# Nanobody edits against a regulatory LuxR family protein

The target is a regulatory LuxR family protein from Pseudonocardiaceae, possibly a single domain of it.

Target sequence: MQSRLSAESFSALSERELQVLEVIARDKTDREVARHLGIRERTVRAHVGRIIVKLGVASRVGAAVAFVRWNAGERGCDCSRVAEKPMVALVGGTPH

Starting nanobody, numbered sequentially along the chain: QVQLVESGGGLVQPGGSLRLSCAASRSVSSFFYTGWYRQAPGKERESVASHYAKLSPRYADSVKGRFTISRDNAKNTVYLQMNSLKPEDTAVYYCTTLEYGKGRFSWGQGTQVTVSS

Computed backbone of the complex, before any changes:
Amino acid sequence: MQSRLSAESFSALSERELQVLEVIARDKTDREVARHLGIRERTVRAHVGRIIVKLGVASRVGAAVAFVRWNAGERGCDCSRVAEKPMVALVGGTPH
Amino acid sequence: QVQLVESGGGLVQPGGSLRLSCAASRSVSSFFYTGWYRQAPGKERESVASHYAKLSPRYADSVKGRFTISRDNAKNTVYLQMNSLKPEDTAVYYCTTLEYGKGRFSWGQGTQVTVSS
């Protein structure tokens, strides 16, 4: 992975997917994640699959590493380049 | 798109307190990120407080221990409690958010805070 994922990258996850990723990043098994979140293990596996696709990483390990790097006090806001809200109709050139 | 409206700014004496509010047009539970920025005249906009998901909030060193970010899901509002205000805190304060599943930040129009005798 050439560059660290950004806050925007992680915002593509659903709230549940982020909860799953957070627990995985603490070196927990799918069973442990399932117990922690009160869901079935197969549901955790489905979430992991979606996380991998949405983050564009190669594996469960890749997802966990990306999150740990981003979360470990390197959560500096990338929003210095925050796009303005898109106008719903006939955008006048405001970046988004 | 979420709309954000800040309020609660004003003129306050040094040592005083203010609570800024950021009313949102969508449930704050849908926010992956909420934060407060400020911009003083002649300076670049700077992060004051940031809160990602349910992780611990983080603060600029200049405001740690004095400012607290929070949210009220029932009122769809994000707050910035500002205590022990200093003249250096004078700025326009903006709230911002990034919703889950969106790829871009939303910004409010800002509220002026002036700390002066």
């Amino acid at each position: 992975m050439q560059s660290r994922l950004s806050a925007e990258s992680f915002s593509a996850l659903s709230e549940r997917e982020l909860q799953v990723l957070e627990v995985i990043a603490r070196d927990k098994t799918d069973r442990e994640v399932a117990r922690h979140l009160g869901i079935r293990e197969r549901t955790v596996r489905a979430h992991v699959g979606r996380i991998i696709v949405k983050l564009g990483v190669a594996s469960r390990v890749g997802a966990a590493v990306a999150f740990v790097r981003w979360n470990a006090g390197e959560r500096g806001c990338d929003c210095s380049r925050v796009a303005e809200k898109p106008m719903v109709a006939l955008v006048g050139g405001t970046p988004h | 798109q979420v709309q954000l409206v800040e309020s609660g700014g004003g003129l306050v004496q040094p040592g005083g307190s203010l609570r800024l509010s950021c009313a949102a047009s969508r449930s704050v539970s849908s926010f992956f990120y909420t934060g407060w920025y400020r911009q003083a005249p002649g300076k670049e906009r700077e992060s004051v407080a940031s809160h990602y998901a349910k992780l611990s909030p983080r603060y600029a060193d200049s405001v740690k221990g004095r400012f607290t970010i929070s949210r009220d899901n029932a009122k769809n509002t994000v707050y910035l409690q500002m205590n022990s205000l200093k003249p250096e805190d004078t700025a326009v304060y903006y709230c911002t958010t990034l919703e889950y599943g969106k790829g871009r930040f939303s910004w409010g129009q800002g509220t002026q805070v002036t700390v002066s005798s």

All structures and binding outcomes described here come from computation, and none has been measured.

## G103Y

The CDR3 edit G103Y is predicted to weaken binding greatly. The nanobody's Gly103 only grazes the target's Glu8 and Ser11, yet with tyrosine there the candidate cannot be placed reliably. Lost side-chain contacts cannot explain this, so the loop may depend on glycine's flexibility or accommodate a rigid ring poorly. The starting design remains the parent sequence.

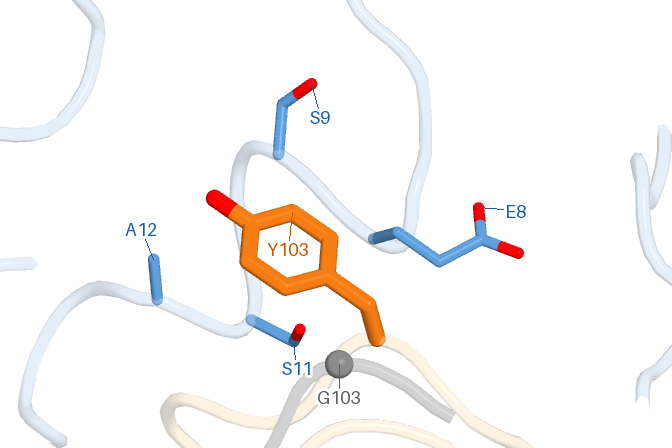
G103Y overlaid on the parent pose near target Glu8, Ser11 and Ala12, with the old side chain gray, the new one orange and target residues blue. Here and below, any dashes link polar atoms that lie close in one sampled model; the text follows the consensus of the predictions, so the two can differ.

## Y100N

With Y100N, also in CDR3, predicted binding is much weaker. Tyr100 lies against the target's Ser14, Glu15 and Leu18, whereas the asparagine candidate has no dependable bound arrangement. A short amide probably cannot replace the ring's broad contact surface. Tyr100 stays.

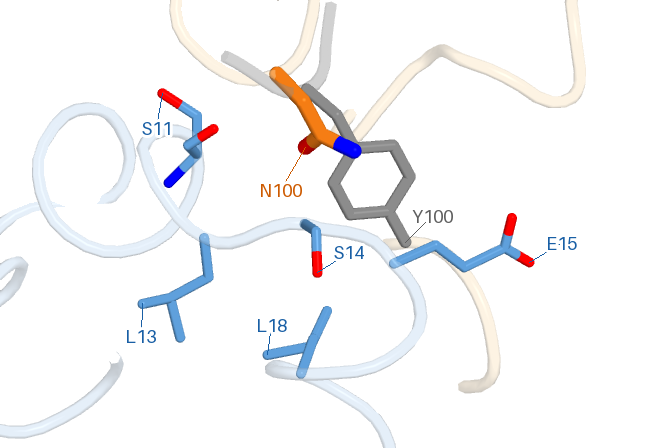
Y100N overlaid on the parent pose beside target Ser14, Glu15 and Leu18.

## S29P and Y33R

Together, the CDR1 edits S29P and Y33R are predicted to make binding far worse. Ser29 merely brushes the target's Glu15, Tyr33 makes no lasting target contact, and the candidate's position is uncertain. The contacts do not explain the loss. Proline could distort the loop, or arginine could disturb its support, and neither edit is kept.

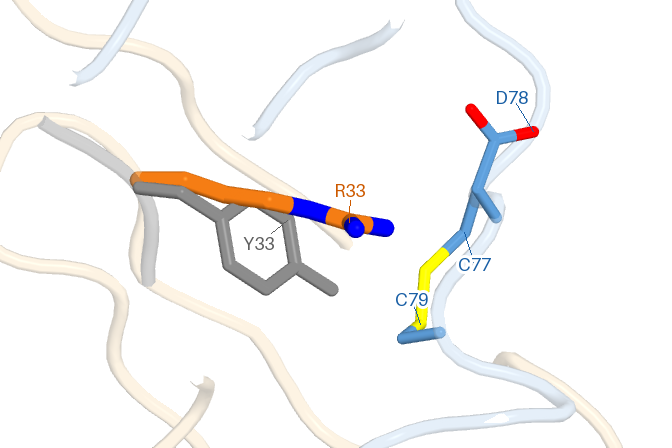
Y33R overlaid on the parent pose with target Cys77, Asp78 and Cys79.

## K54Y and S56D

The candidate combining K54Y and S56D in CDR2 is predicted to bind far better. The nanobody's Lys54 forms a salt bridge with the target's Glu15, while its replacement, Tyr54, rests against the target's Leu18 and Trp70. At nanobody position 56, serine's backbone hydrogen bond to target Arg75 disappears, and aspartate finds no steady partner.

The pose also shifts. CDR3 gains backbone-to-backbone hydrogen bonds, from Gly101 to target Leu13 and from Lys102 and Gly103 to target Ser11. The nanobody's Phe32 leaves target Ala7, and its Arg58 is no longer close to the like charge of target Arg75. Covering a hydrophobic patch and seating CDR3 more closely plausibly outweigh the lost salt bridge, although neither edit can be credited alone. Both enter the parent sequence.

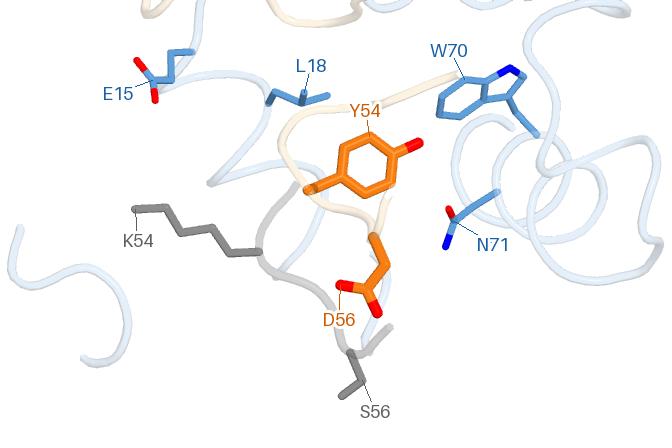
K54Y and S56D with target Glu15, Leu18, Trp70 and Asn71.

## L98H and Y100D

Predicted binding is far weaker with the CDR3 pair L98H and Y100D. In the parent sequence, Leu98 lies along the target's helix at Ala7, Glu8 and Ser11, and Tyr100 covers target Ser14 and Glu15. No convincing complex emerges for the candidate. Histidine makes a nonpolar contact more polar, while aspartate removes a ring and brings negative charge toward Glu15. Either could be responsible, and both are dropped.

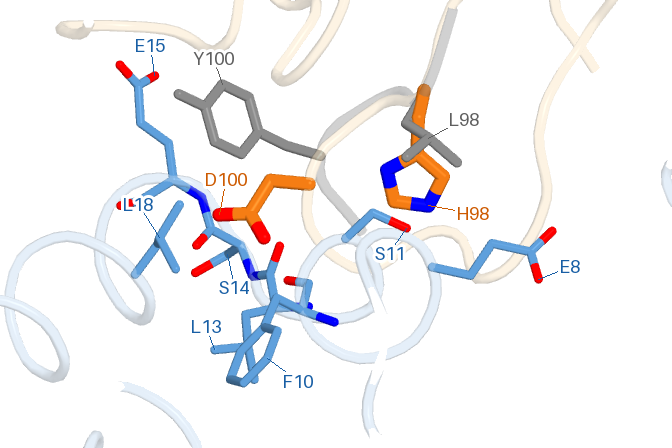
L98H and Y100D overlaid on the parent pose near target Glu8, Ser11, Ser14 and Glu15.

## L98W

On its own, L98W is predicted to weaken binding severely. Leucine's fit against target Ala7, Glu8 and Ser11 gives way to an unresolved binding position. Tryptophan is also hydrophobic, which suggests that size and shape matter here: its wide, flat indole may not fit where a compact branched chain does. Leu98 is retained.

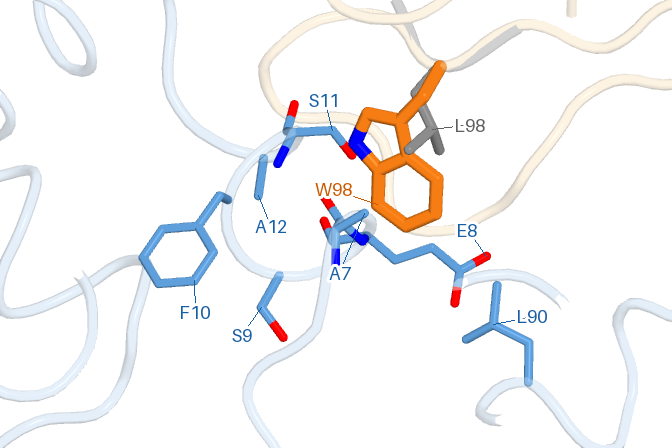
L98W overlaid on the parent pose beside target Ala7, Glu8 and Ser11.

## L55Y

The CDR2 edit L55Y is predicted to strengthen binding. In the current parent sequence, Leu55 makes only glancing contact with the target's Arg75. Tyr55 lies against both Glu22 and Arg75 of the target and hydrogen-bonds to each. Tyrosine seems well suited to this charged surface, since its ring can cover the side chains' carbon stems while its hydroxyl can donate and accept hydrogen bonds.

An accompanying shift in pose adds hydrogen bonds from the nanobody's Tyr52 to target Glu74 and from its Tyr54 to target Glu15, so the benefit may extend beyond the edited residue. L55Y joins the parent sequence.

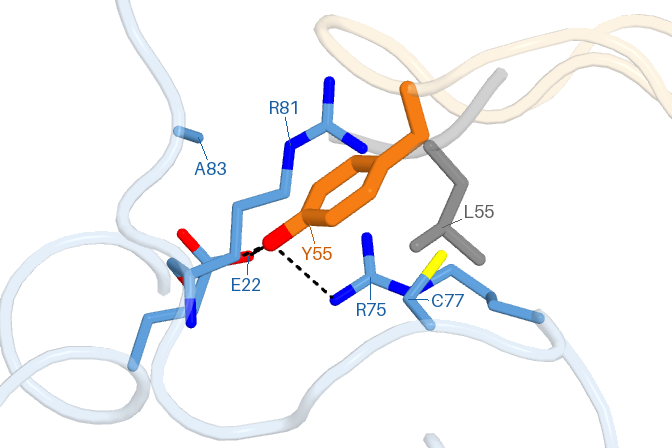
L55Y near target Glu22 and Arg75, with the previous binder overlaid on the new pose.

## Y100S

The Y100S candidate is predicted to bind much worse. Tyr100's contact with target Ser14 and Glu15 is replaced by no well-defined interface. Serine preserves a hydroxyl but lacks the reach and surface of the ring. Taken with the asparagine result, this suggests that polarity alone is insufficient at this CDR3 position. The parent sequence is unchanged.

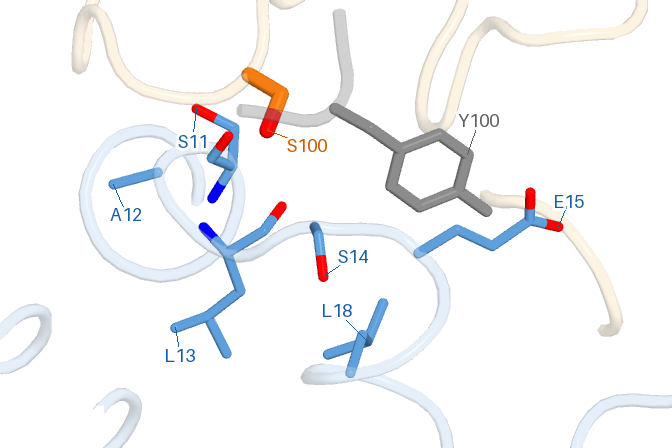
Y100S overlaid on the parent pose beside target Ser14, Glu15 and Leu18.

## G101D

G101D, in CDR3, sharply weakens predicted binding. The backbone of Gly101 hydrogen-bonds to the backbones of target Ser11 and Leu13, where a helix gives way to a loop. The aspartate candidate cannot be positioned with confidence. Such close main-chain pairing may leave no room for a side chain, or may require backbone angles that favor glycine. Gly101 stays.

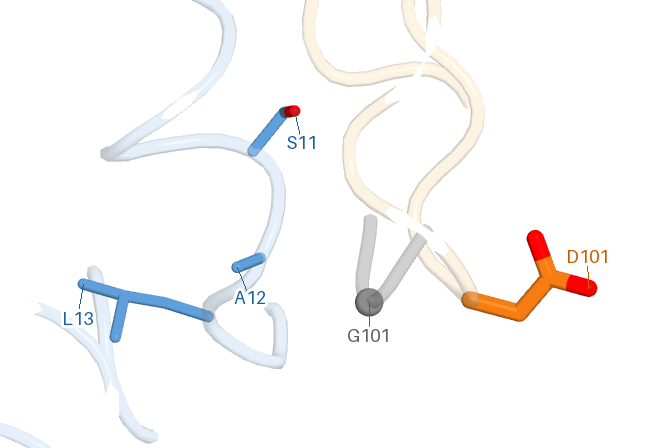
G101D overlaid on the parent pose at target Ser11, Ala12 and Leu13.

## L98W with Tyr55 present

Applied to the parent sequence that now carries Tyr55, L98W is again predicted to weaken binding greatly. Leu98 still meets target Ala7, Glu8 and Ser11, and tryptophan again leaves the complex poorly defined. The added CDR2 contacts apparently cannot offset a poor fit in CDR3, and the edit is discarded.

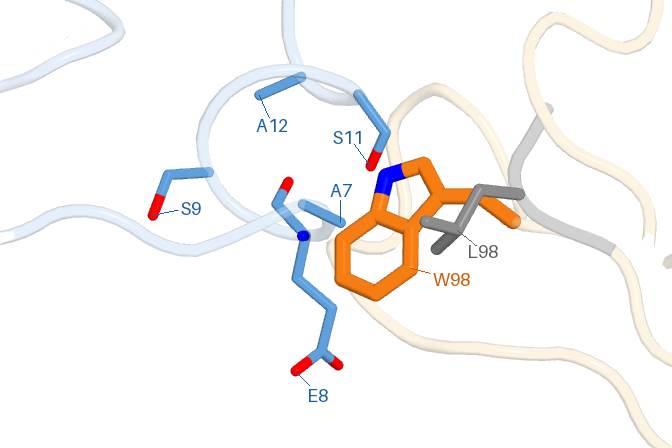
L98W overlaid on the parent pose near target Ala7, Glu8, Ser11 and Ala12.

## Y54F

With Y54F in CDR2, predicted binding is about the same. Tyr54 at this stage hydrogen-bonds to target Glu15 and touches target Pro86. Phenylalanine lacks the hydroxyl and, in a shifted pose, settles against target Leu90 and Val91. The nanobody's Tyr100 gains contact with target Leu18, while its Tyr52 loses target Glu74 and its Tyr55 loses the hydrogen bond to target Glu22.

New nonpolar contacts seem to balance the lost polar ones, so the hydroxyl at position 54 looks dispensable. The parent sequence keeps tyrosine.

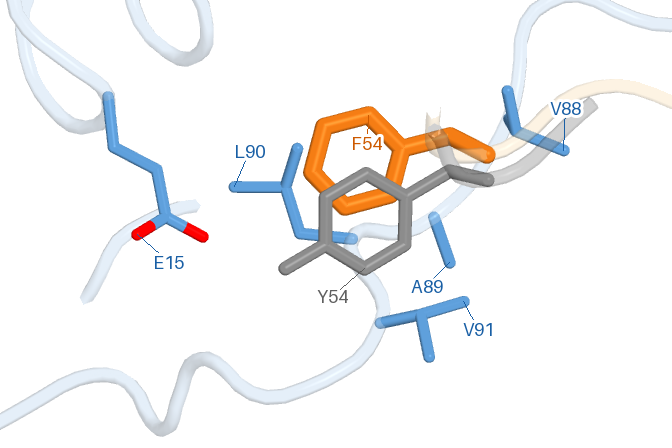
Y54F with target Glu15, Leu90 and Val91, the previous binder overlaid on the new pose.

## R58D and G103F

Combining R58D in CDR2 with G103F in CDR3 is predicted to make binding much worse. The nanobody's Arg58 hydrogen-bonds to the backbone of target Glu74 and lies against target Arg75, while its Gly103 bonds through the backbone to target Ser11. The candidate has no reliable pose. Aspartate cannot supply arginine's long reach or its hydrogen-bond donors, and phenylalanine echoes the earlier tyrosine at position 103. Their effects cannot be separated, and neither is carried forward.

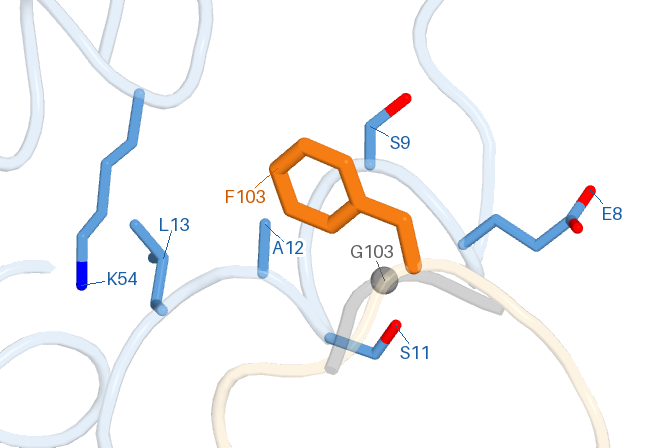
G103F overlaid on the parent pose near target Glu8, Ser11, Ala12 and Lys54.

## F32Y

The CDR1 edit F32Y is predicted to weaken binding. Phe32 sits against the target's Phe10, Ser11, Leu18 and Trp70, and tyrosine keeps these contacts except the one with Trp70. Hydrogen bonds from nanobody Tyr54 to target Glu15 and from nanobody Arg58 to the target's Glu74 backbone also vanish. The added hydroxyl probably sits badly in this largely hydrophobic patch, nudging the ring and nearby contacts out of place. Phe32 remains.

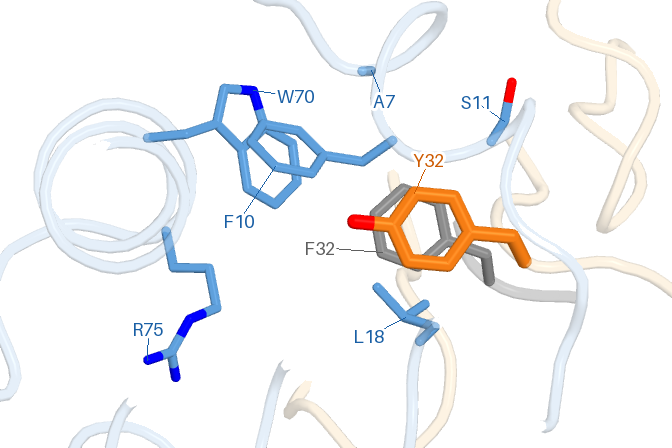
F32Y among target Phe10, Ser11, Leu18 and Trp70.

## Y54D

Predicted binding is far weaker with Y54D. The parent sequence's Tyr54 bonds to target Glu15 and touches target Pro86, but the aspartate candidate finds no settled position. Since phenylalanine is tolerated, losing the hydroxyl is an unlikely explanation. Removing the ring and placing a carboxylate near Glu15 are more plausible causes. The edit is rejected.

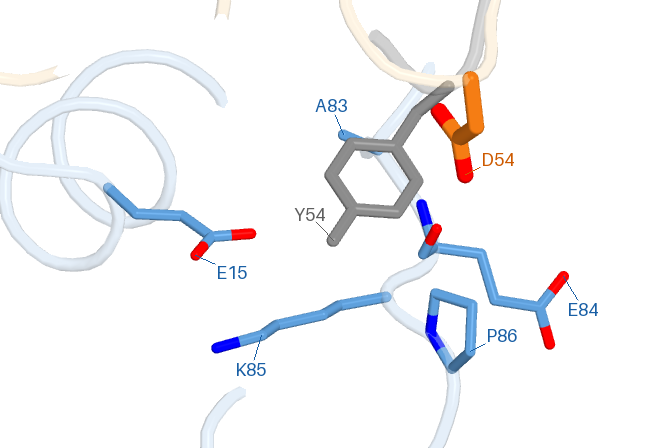
Y54D overlaid on the parent pose near target Glu15, Lys85 and Pro86.

## G101L

The G101L candidate is predicted to bind far worse. Gly101 pairs with the main chain of target Ser11 and Leu13, and no credible pose survives its replacement. Nonpolar leucine fares like charged aspartate, which points to a restriction on space or backbone geometry rather than on charge. Glycine is kept.

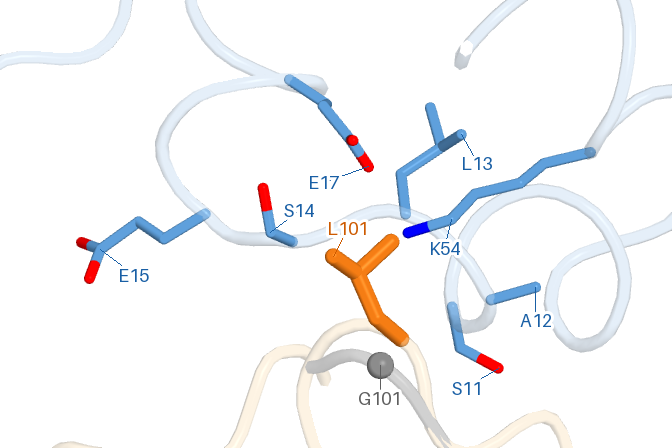
G101L overlaid on the parent pose beside target Ser11, Ala12 and Leu13.

## E99I and G103P

The CDR3 edits E99I and G103P together are predicted to weaken binding. Glu99 scarcely reaches target Ser11, whereas Ile99 makes a backbone hydrogen bond to it. Pro103 touches target Glu8 and Ala12 but gives up glycine's hydrogen bonds to Ser11. The pose shifts, and the nanobody's Lys102 gains a further bond to Ser11.

Proline has no backbone NH and stiffens the loop, which may cost more than the new contacts return, though isoleucine could also contribute. The parent sequence takes neither edit.

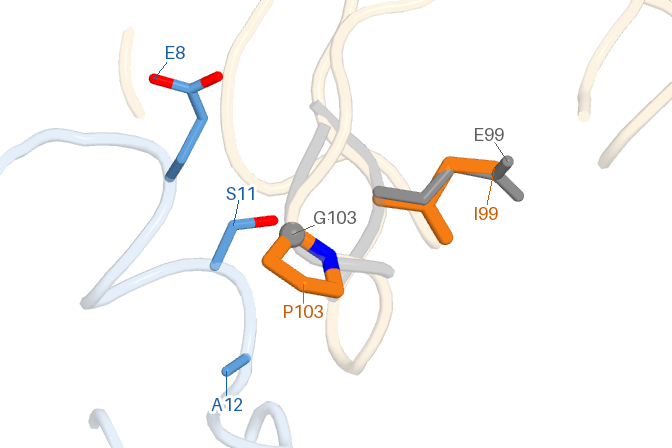
E99I and G103P near target Glu8, Ser11 and Ala12, with the previous binder overlaid on the new pose.

## G103R

With G103R in CDR3, predicted binding is stronger. Glycine's hydrogen bonds to target Ser11 are lost, but Arg103 rests against target Ala12 and hydrogen-bonds to the backbone of the target's Lys54. As the pose shifts, the nanobody's Tyr54 trades its bond to target Glu15 for one to Glu22 and lies against Gln19 and Glu22. The nanobody's Arg58 loses its bond to the target's Glu74 backbone.

Position 103 can therefore accept a large side chain. Arginine's flexible stem and polar tip may let it reach a partner that rigid rings cannot. G103R enters the parent sequence.

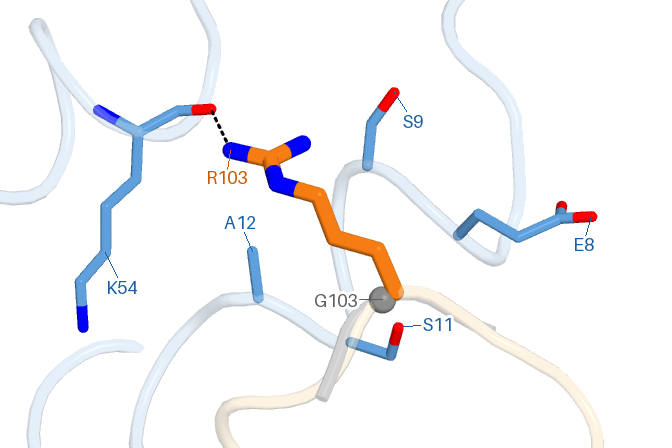
G103R near target Ser11, Ala12 and Lys54, with the previous binder overlaid on the new pose.

## The design with K54Y, L55Y, S56D and G103R

The best design overall carries these edits, has a confidently modelled interface and is predicted to bind far better than the starting nanobody.

Final sequence: QVQLVESGGGLVQPGGSLRLSCAASRSVSSFFYTGWYRQAPGKERESVASHYAYYDPRYADSVKGRFTISRDNAKNTVYLQMNSLKPEDTAVYYCTTLEYGKRRFSWGQGTQVTVSS

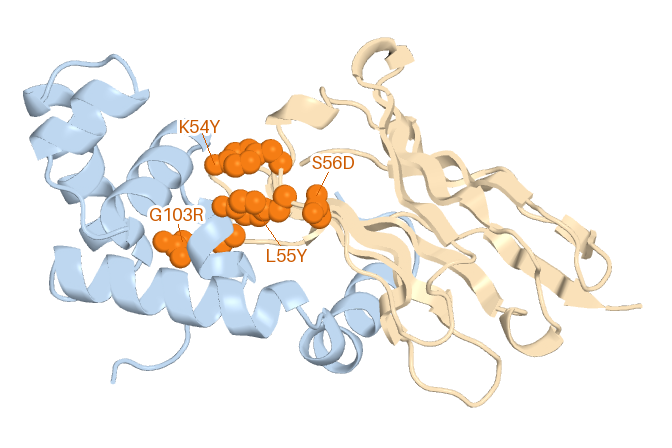
The whole final complex, with the target pale blue, the binder pale orange and side chains that differ from the start shown as orange spheres.

## What this target wants from a binder

The predictions favor an aromatic face formed by CDR1 and CDR2. Phe32 suits the hydrophobic patch of target Phe10, Leu18 and Trp70 better than tyrosine does, with the nanobody's Tyr52 alongside against target Ala7, Trp70 and Arg75. Nanobody position 54 favors an aromatic ring, with or without a hydroxyl, and position 55 favors tyrosine against target Glu22 and Arg75. Asp56 has no demonstrated value of its own.

In CDR3, the predictions favor compact, nonpolar Leu98 against the target's Ala7, Glu8 and Ser11, and the ring of Tyr100 over its Ser14 and Glu15. Gly101 and Lys102 supply backbone pairing with the target from Ser11 to Leu13, and flexible Arg103 reaches the backbone of the target's Lys54. The nanobody's Arg58, Phe105 and framework Trp107 also touch the target, but their individual importance is untested.

The predictions disfavor aspartate at nanobody position 54, tryptophan at 98, small polar residues at 100 and either tested replacement for Gly101. Rings at 103 also fare poorly, though only tyrosine is tested alone. Overall, they favor preserving CDR3's close backbone fit while adding side chains that combine surface contact with hydrogen bonding.